# Mutations in a helical minibinder against a bacterial PIN domain

The target is a PIN domain-containing protein from Alphaproteobacteria.

Target sequence: MVVFDASILLFVFDENTPSSVPRAKERVEYLIDQLSAAGEKIVIPTPALSECLVHAGPAGPDYLTILGKQSCFRVASFDERAAVEAAVRTFQARQRGQRKGGNPDASKTKIKFDRQIAAVAAVEGATAVYSDDSDLREYAREAGMDAYQLSDLPLPPEDPQKALPFDAEPPQ

Starting binder, 70 residues: DDEEENEEEIAKELKEIKPILLDFLKDFGIPIDSEEKLQKLFALLPKRYIERRRRQRRRRRRRRRRRRRQ

Structure prediction before any mutation:
Amino acid sequence: MVVFDASILLFVFDENTPSSVPRAKERVEYLIDQLSAAGEKIVIPTPALSECLVHAGPAGPDYLTILGKQSCFRVASFDERAAVEAAVRTFQARQRGQRKGGNPDASKTKIKFDRQIAAVAAVEGATAVYSDDSDLREYAREAGMDAYQLSDLPLPPEDPQKALPFDAEPPQ
Amino acid sequence: DDEEENEEEIAKELKEIKPILLDFLKDFGIPIDSEEKLQKLFALLPKRYIERRRRQRRRRRRRRRRRRRQ
């Protein structure tokens, strides 16, 4: 089970999502195909879904339809257990000198938002978080999860032979 | 050797975590509609925090021992 935030999930919804990463949409689609073939769930925390729907505006119903077509996606709410996790992580960051509870260059609102996503991922038992937000990746790693950005994702192979085994660890 | 828990320090830390927890619950509309529910949430907090604090202390101690040997 893994978590996507809005920065990765938008490539599923919006054909025109911009990126400096070459063939970004193909990388995300290949990742989803690999996860689906492995029977892995892709968990979408409600704060991340909310961010996508704000981006969508009037297209929000279309995004929800796309999400519902694939059984590998599951929405998970920020709940009381996730709130405990987020509060503990925020306190521990303050103890390390991060007065806002996270990246001092980010707003308090952004830090709380990222802490919620990482906390949902942690309490859901995710092994990895996929995000182009470096703050969220840091918070995921603090909670003991792996974290990947868009540029870490492989392209699909050009050869019609099978893609890399979904059980294999990616080469570094 | 700092393997033993400092109960007074942990209690102070838990007191600081409680307002952060309330802030998350309030900002995101999680219903806390009874004192009993709130007390159950605060009862979960010490166990999760103590477990995490113990793991961090063991990791830091192992890293310090490695540096001293080098």
């Amino acid at each position: 089970m893994v978590v996507f935030d809005a920065s990765i999930l938008l490539f599923v919804f919006d054909e025109n999502t911009p990126s400096s990463v070459p063939r970004a949409k193909e990388r995300v689609e290949y990742l989803i195909d690999q996860l689906s073939a492995a029977g892995e769930k892709i968990v979408i925390p409600t704060p991340a879904l909310s961010e996508c729907l704000v981006h969508a505006g009037p297209a929000g119903p279309d995004y929800l339809t796309i999400l519902g077509k694939q059984s590998c996606f599951r929405v998970a709410s920020f709940d009381e257990r996730a709130a405990v996790e987020a509060a503990v992580r925020t306190f521990q960051a303050r103890q390390r000198g991060q007065r806002k509870g996270g990246n001092p260059d980010a707003s308090k609102t952004k830090i709380k938002f990222d802490r919620q996503i990482a906390a949902v991922a942690a309490v859901e038992g995710a092994t990895a978080v996929y995000s182009d937000d470096s703050d969220l990746r840091e918070y995921a790693r603090e909670a003991g999860m792996d974290a990947y950005q868009l540029s870490d994702l492989p392209l699909p192979p050009e050869d019609p032979q099978k893609a890399l085994p979904f059980d294999a660890e990616p080469p570094q | 050797d700092d393997e033993e828990e400092n109960e007074e320090e942990i209690a102070k830390e838990l007191k600081e975590i409680k307002p952060i927890l309330l802030d998350f619950l309030k900002d995101f509309g999680i219903p806390i509609d009874s004192e009993e529910k709130l007390q159950k949430l605060f009862a979960l907090l010490p166990k999760r925090y103590i477990e995490r604090r113990r793991r961090q202390r063991r990791r830091r101690r192992r890293r310090r021992r490695r540096r001293r040997r080098q």

Every structure and every outcome below is computed, not measured, so whether any of these designs really binds is unknown.

1. The first mutant carries F28→G, near the end of the binder's helix 1. In the starting design, F28 packs against F78 and Q116 of the target. Upon F28→G, the complex with the target is predicted to form much more readily, so this mutant becomes the baseline. G28 scarcely reaches F78 or Q116, and elsewhere the binder's R52 loses its salt bridge with the target's E85. The contacts alone don't explain a gain, since they only shrink; perhaps a bulky aromatic ring is simply not needed at this spot.

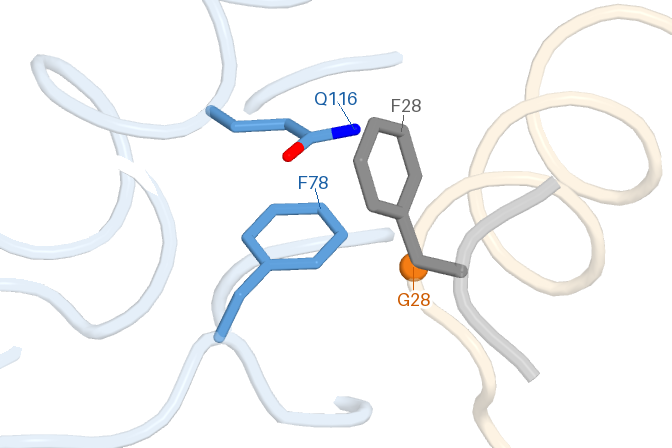
F28→G beside target residues F78 and Q116, with the old side chain in gray, the new one in orange and the target's residues in blue. In every panel, a dashed line is a polar contact in that particular model; the text goes by what most predictions agree on, which may be fewer bonds.

2. The next mutant combines I20→A in helix 1 with R52→N in helix 2. I20 packs on the target's A87, T90, F91 and R94. R52 lies against V88 and Q92, hydrogen-bonds to Q92 through both its backbone and its side chain, and sits close to R89, which has the same charge. With I20→A and R52→N, the overall complex seems more loosely bound, according to the prediction, and the baseline stays as it was. A20 keeps only A87, while N52 exchanges its old contacts for hydrogen bonds to E85 and R89. A likely contributor is the small size of alanine, which covers less of the greasy surface than isoleucine does, but the pair was not tested apart.

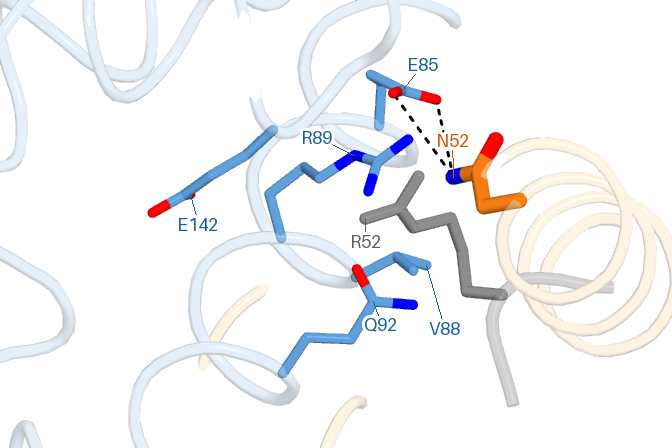
R52→N, with target residues E85, V88, R89, Q92 and E142.

3. This mutant pairs E13→D in helix 1 with L44→M in helix 2. In the baseline, E13 packs on the target's F91 and L44 on its V84. As far as binding the target goes, E13→D with L44→M is predicted to be beneficial, and the mutant becomes the new baseline. D13 still rests on F91, and M44 touches R81 as well as V84. The longer, flexible methionine may help by reaching more of the target, though the two mutations come together and neither can claim the gain.

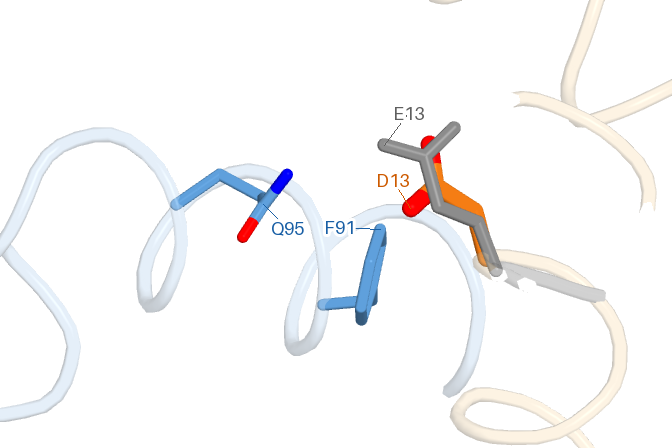
E13→D, with target residues F91 and Q95.

4. Now I17→L in helix 1 is joined by I30→A in the loop between the helices. I17 packs on the target's A87, V88 and F91; I30 covers F78, D79 and E80. Summary for I17→L with I30→A: a large predicted setback, and the baseline is kept. L17 holds all three of its partners, whereas A30 has no steady contact with the target. M44 also lets go of R81, and Y49 of V88. The lost coverage at position 30 is the more visible suspect, but the pairing leaves some doubt.

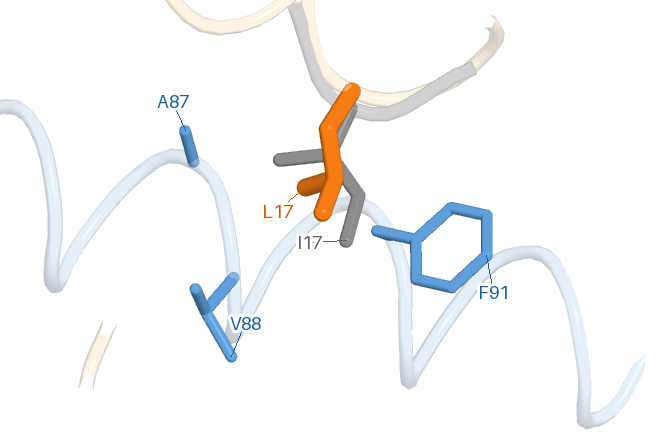
I17→L, with target residues A87, V88 and F91.

5. Two helix 1 mutations follow: I17→V and D23→R. I17 has the contacts just described, and D23 forms a salt bridge with the target's K112. For the I17→V and D23→R variant, binding to the target probably deteriorates badly, so the baseline does not change. The model gives no reliable placement for this mutant, so its new contacts can't be read. One plausible reason is charge: arginine at 23 would bring a positive group towards the positive K112. How much the smaller valine matters is unclear.

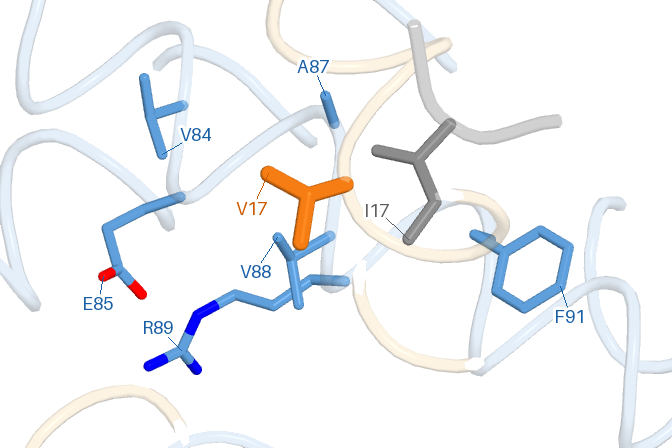
I17→V, laid onto the earlier design's pose, with target residues V84, E85, A87, V88, R89 and F91.

6. Helix 2 is next, with R48→Y and R59→N. R48 packs on the target's V84 and forms a salt bridge with E85, though it also sits near the like-charged R89. The side chain of R59 hydrogen-bonds to the backbone of E142. Upon R48→Y and R59→N, the complex is predicted to form about as readily as before, and the baseline stays in place. Y48 keeps V84 but not the salt bridge, and N59 touches nothing steadily. Meanwhile R52 picks up a salt bridge with E85, and Q56 a hydrogen bond to Q92. These new contacts may make up for the lost ones.

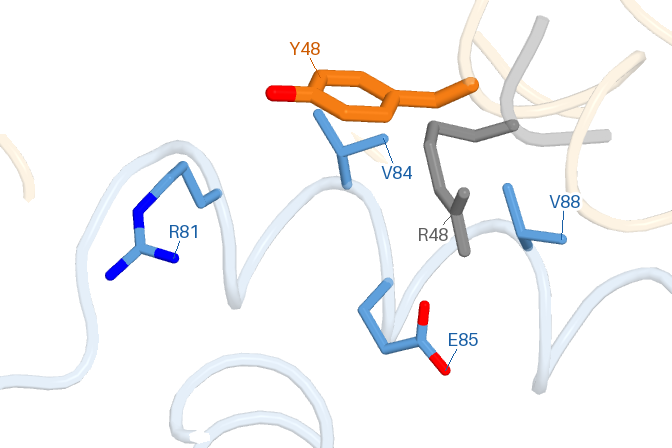
R48→Y, with target residues R81, V84, E85 and V88.

7. This mutant has F24→M in helix 1 and L41→R in helix 2. F24 packs on the target's F78, A86, A87, K112, R115 and Q116, and L41 packs on E80. With F24→M and L41→R, the overall complex seems far more loosely bound in the prediction, and the baseline remains. M24 still meets F78, A86, K112 and Q116 and adds A83, while R41 gains a salt bridge with E80. Yet M44 loses both R81 and V84, and I17 loses V88. The new salt bridge evidently doesn't offset the damage, and the data don't say which mutation causes it.

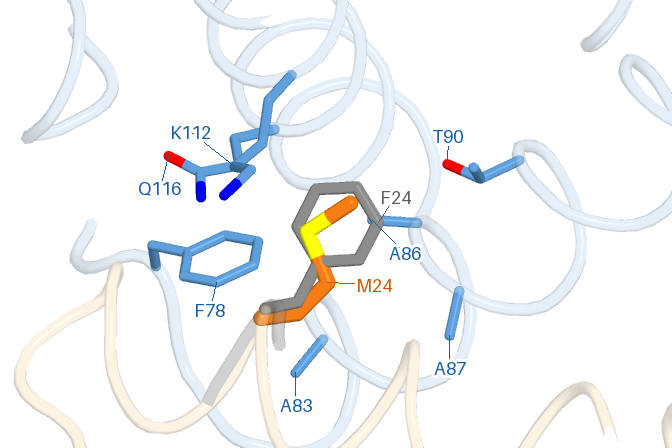
F24→M, with target residues F78, A83, A86, A87, T90, K112 and Q116.

8. Position 24 returns alone, as F24→Y. The baseline F24 has the same six partners as before. As far as binding the target goes, F24→Y is predicted to be neutral, and the baseline is unchanged. Y24 keeps all six contacts and adds T90, which it also hydrogen-bonds. Tyrosine is phenylalanine plus a hydroxyl, so the ring's packing survives; the extra hydrogen bond apparently adds little.

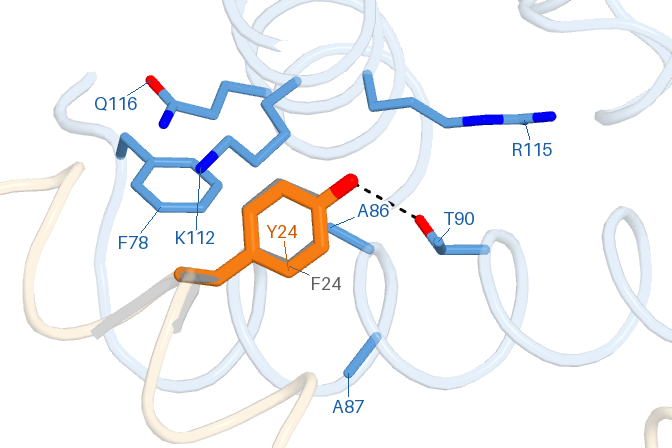
F24→Y, with target residues F78, A86, A87, T90, K112, R115 and Q116.

9. Three mutations arrive together: F24→T in helix 1, and R52→V and Q56→E in helix 2. F24 is as above. R52 packs on V88 and R89 despite the like charge of R89, its backbone hydrogen-bonds to Q92, and its side chain hydrogen-bonds to the backbone of E142. Q56 only grazes Q92 and R96. Summary for F24→T, R52→V and Q56→E: a predicted improvement, and this mutant becomes the baseline. T24 touches just F78 and A83. V52 still packs on V88 and R89, now without a charge facing R89, and E56 packs on Q92 and forms a salt bridge with R96. Better-matched charge in helix 2 is a reasonable explanation, but the three effects can't be separated.

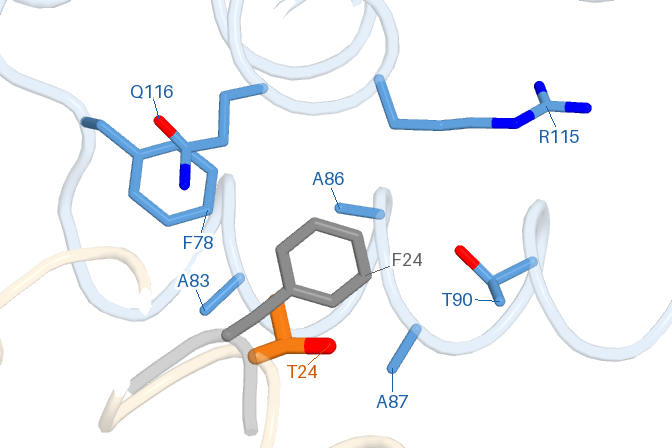
F24→T, with target residues F78, A83, A86, A87, T90, R115 and Q116.

10. Here two lysines become arginines, K26→R in helix 1 and K40→R in helix 2. Neither lysine has a steady contact with the target. For the K26→R and K40→R variant, binding to the target probably persists unchanged, and the baseline stands. R26 remains idle, while R40 forms a salt bridge with E80. The positive charge was already there, which may be why the swap matters so little.

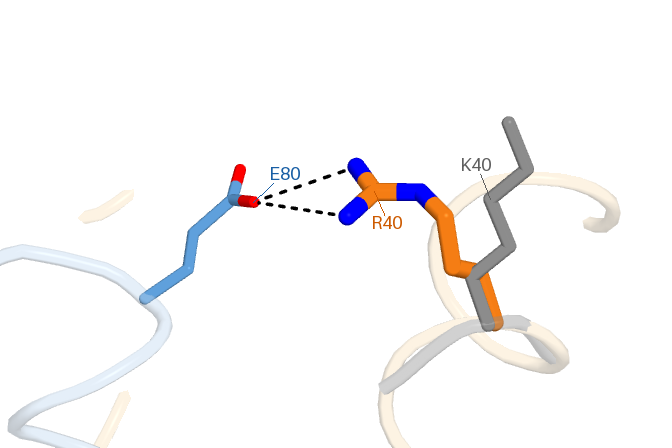
K40→R, with target residue E80.

11. I17→R is tested by itself. In the current baseline, I17 packs on A87 and F91. Upon I17→R, the complex is predicted to form far less readily, and the baseline is kept. No dependable pose emerges for the mutant. Since this is a single mutation, the loss belongs to it: a charged side chain probably suits the greasy patch of A87 and F91 poorly.

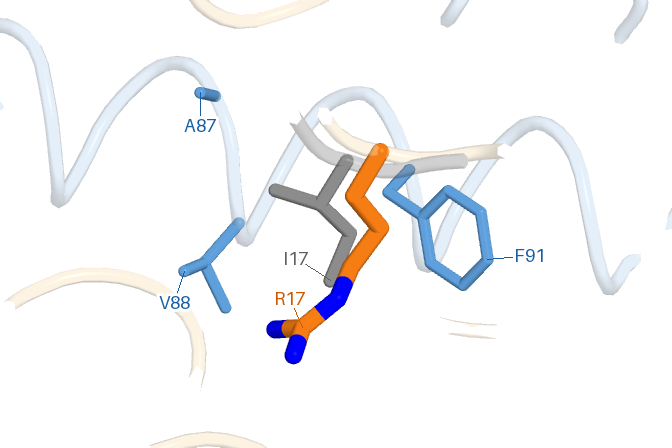
I17→R, with target residues A87, V88 and F91.

12. E5→P, in the loop before helix 1, is combined with K40→R. Neither original residue touches the target steadily. With E5→P and K40→R, the overall complex seems just as tightly bound, by the model's estimate, and the baseline is retained. P5 stays clear of the target and R40 again pairs with E80, while Y49 loses V88 and F91. Position 5 probably matters little because it lies away from the contact surface.

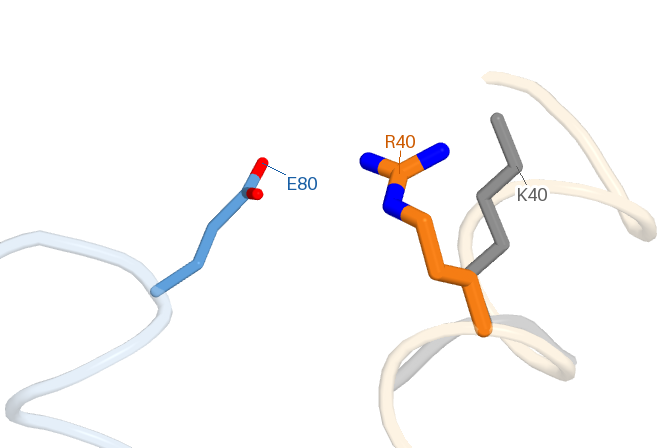
K40→R in the mutant that also carries E5→P, with target residue E80.

13. This mutant has L25→R in helix 1 and L41→W in helix 2. L25 packs on the target's A83, and L41 on E80. As far as binding the target goes, L25→R with L41→W is predicted to be strongly detrimental, and the baseline holds. The model settles on no trustworthy pose. Arginine puts a charge where a greasy side chain met A83, and tryptophan is much bulkier than leucine; either could be to blame.

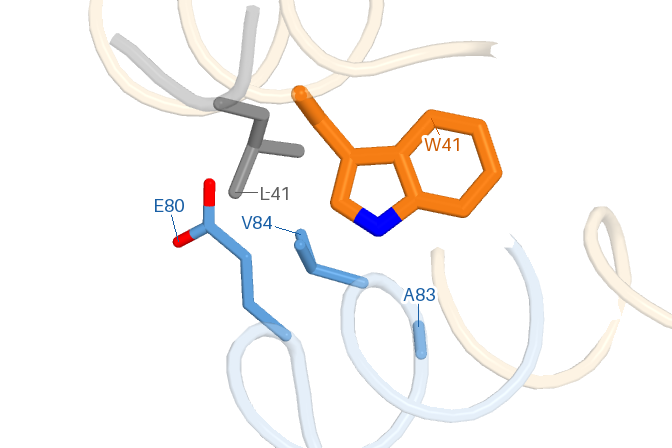
L41→W, with target residues E80, A83 and V84.

14. I10→V sits early in helix 1, where I10 makes no steady contact with the target. Summary for I10→V: a neutral change, as predicted, and the baseline is not replaced. V10 is equally remote. E56 loses its salt bridge with R96, which the contacts at position 10 don't explain. Valine is a close relative of isoleucine, so a small effect is unsurprising.

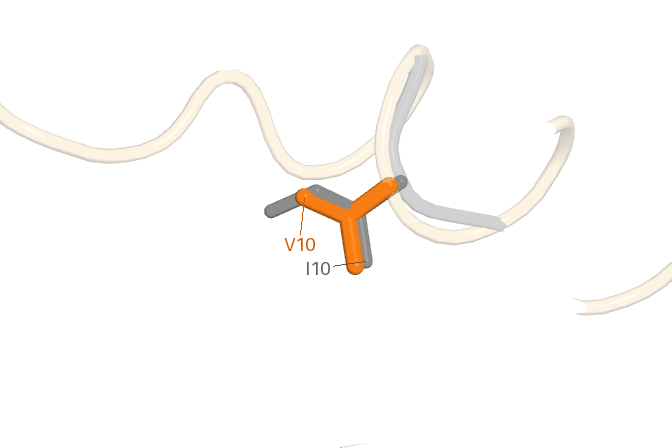
I10→V, with no target residue close enough to be drawn.

15. I32→V, in the loop between the helices, comes with K40→R. Neither original residue contacts the target steadily. For the I32→V and K40→R variant, binding to the target probably persists unchanged, and the baseline stays. V32 makes no contact, R40 forms its salt bridge with E80, and E56 no longer packs on Q92. Again, the added salt bridge brings no visible benefit.

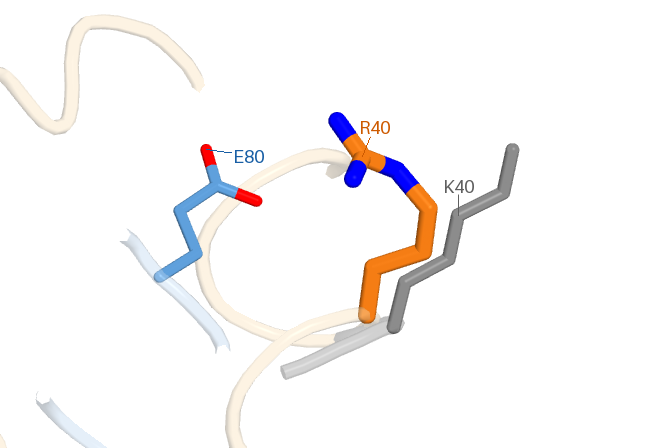
K40→R in the mutant that also carries I32→V, with target residue E80.

16. D2→E, near the start of the chain, is joined by I10→V. Both positions are free of steady target contacts. Upon D2→E and I10→V, the complex is predicted to form about as readily, and the baseline carries on. Both new residues stay out of contact, though E56 loses its packing on Q92. Each mutation preserves the chemical character of the original, which fits the flat result.

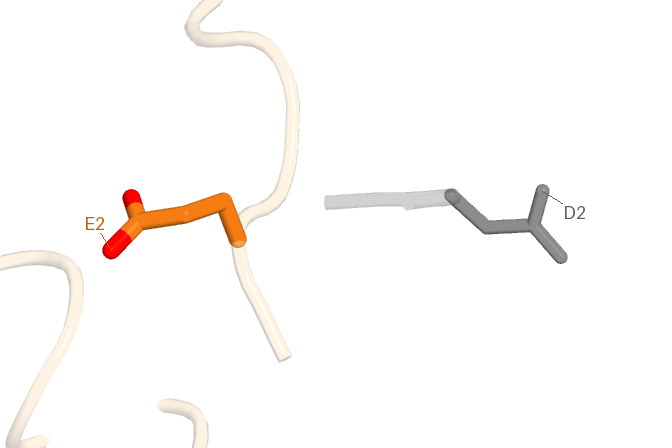
D2→E, with the old binder laid onto the new pose and no target residue close enough to be drawn.

17. L21→K in helix 1 is paired with Y49→F in helix 2. L21 packs on the target's A83, V84 and A87; Y49 packs on V88 and F91. With L21→K and Y49→F, the overall complex seems much more loosely bound in the prediction, and the baseline is kept. No pose can be relied on. Lysine would place a charge among greasy neighbors, which makes it the likelier culprit, but this mutant alone can't prove it.

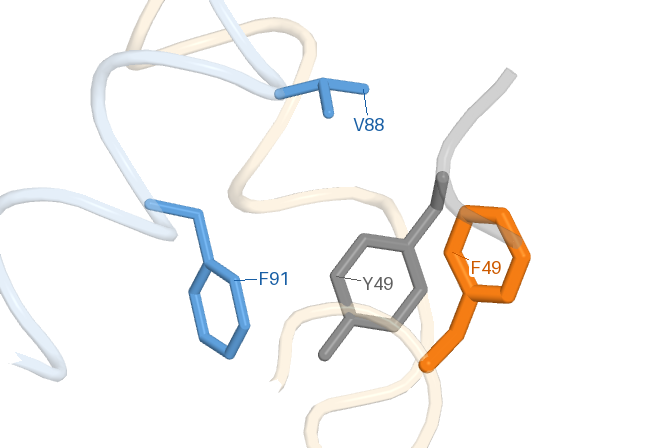
Y49→F, laid onto the earlier design's pose, with target residues V88 and F91.

18. Y49→Q is made alone, starting from the same V88 and F91 contacts. As far as binding the target goes, Y49→Q is predicted to be neutral, and the baseline is unchanged. Q49 keeps F91 but drops V88, and E56 loses Q92. The aromatic ring at 49 therefore seems dispensable, which adds to the suspicion about L21→K in the previous mutant.

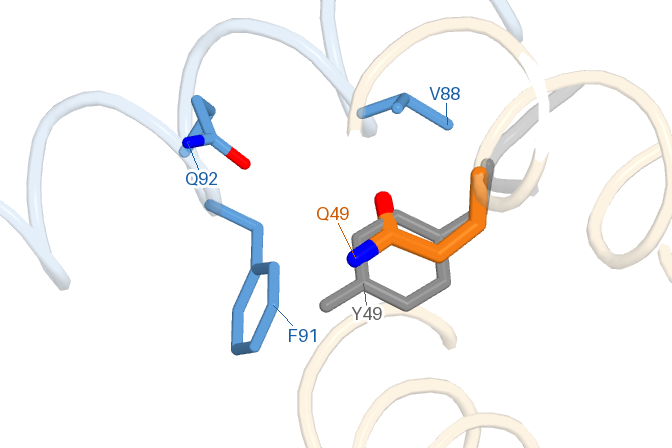
Y49→Q, with target residues V88, F91 and Q92.

The best design overall is the mutant from paragraph 9, carrying E13→D, F24→T, F28→G, L44→M, R52→V and Q56→E. It is predicted to bind far better than the starting design.

Final binder: DDEEENEEEIAKDLKEIKPILLDTLKDGGIPIDSEEKLQKLFAMLPKRYIEVRRRERRRRRRRRRRRRRQ

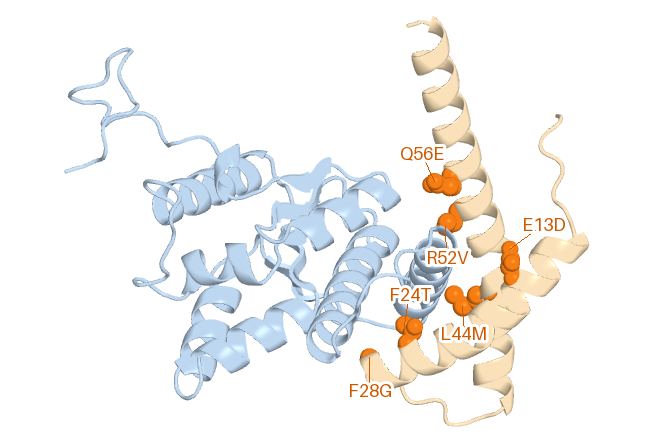
The whole final complex, with the target in pale blue, the binder in pale orange and the side chains that differ from the start as orange spheres.

**What this target wants from a binder**

The predictions favor a greasy face on helix 1 that lies against the target's A83, A87 and F91. I17, I20, L21 and L25 provide it. Position 17 gives the clearest lesson, because arginine there is ruinous on its own. Charges at 21 and 25, and a trimmed side chain at 20, also go with losses, but always alongside a second mutation. In the loop, I30 covers F78, D79 and E80, and a large side chain there looks worth keeping, with the same caveat.

Around this greasy core, charges should oppose the target's. Acids at 23 or 27 suit K112, K37 suits E80, and E56 can pair with R96. Near R89, an uncharged V52 appears in the best design, though it came with two other mutations. Extra salt bridges to E80, from position 40 or 41, bring no predicted gain.

Size is not a virtue everywhere. Glycine at 28 is strongly favored over phenylalanine, and threonine at 24 is acceptable in the best design. Leucine at 41 is best left alone, since both mutants that change it fare badly, each with a partner mutation. Position 49 tolerates glutamine, and positions 2, 5, 10, 26, 32 and 40 accept the modest changes tried. The main thing to avoid, on these predictions, is a charged side chain in the greasy stripe of helix 1.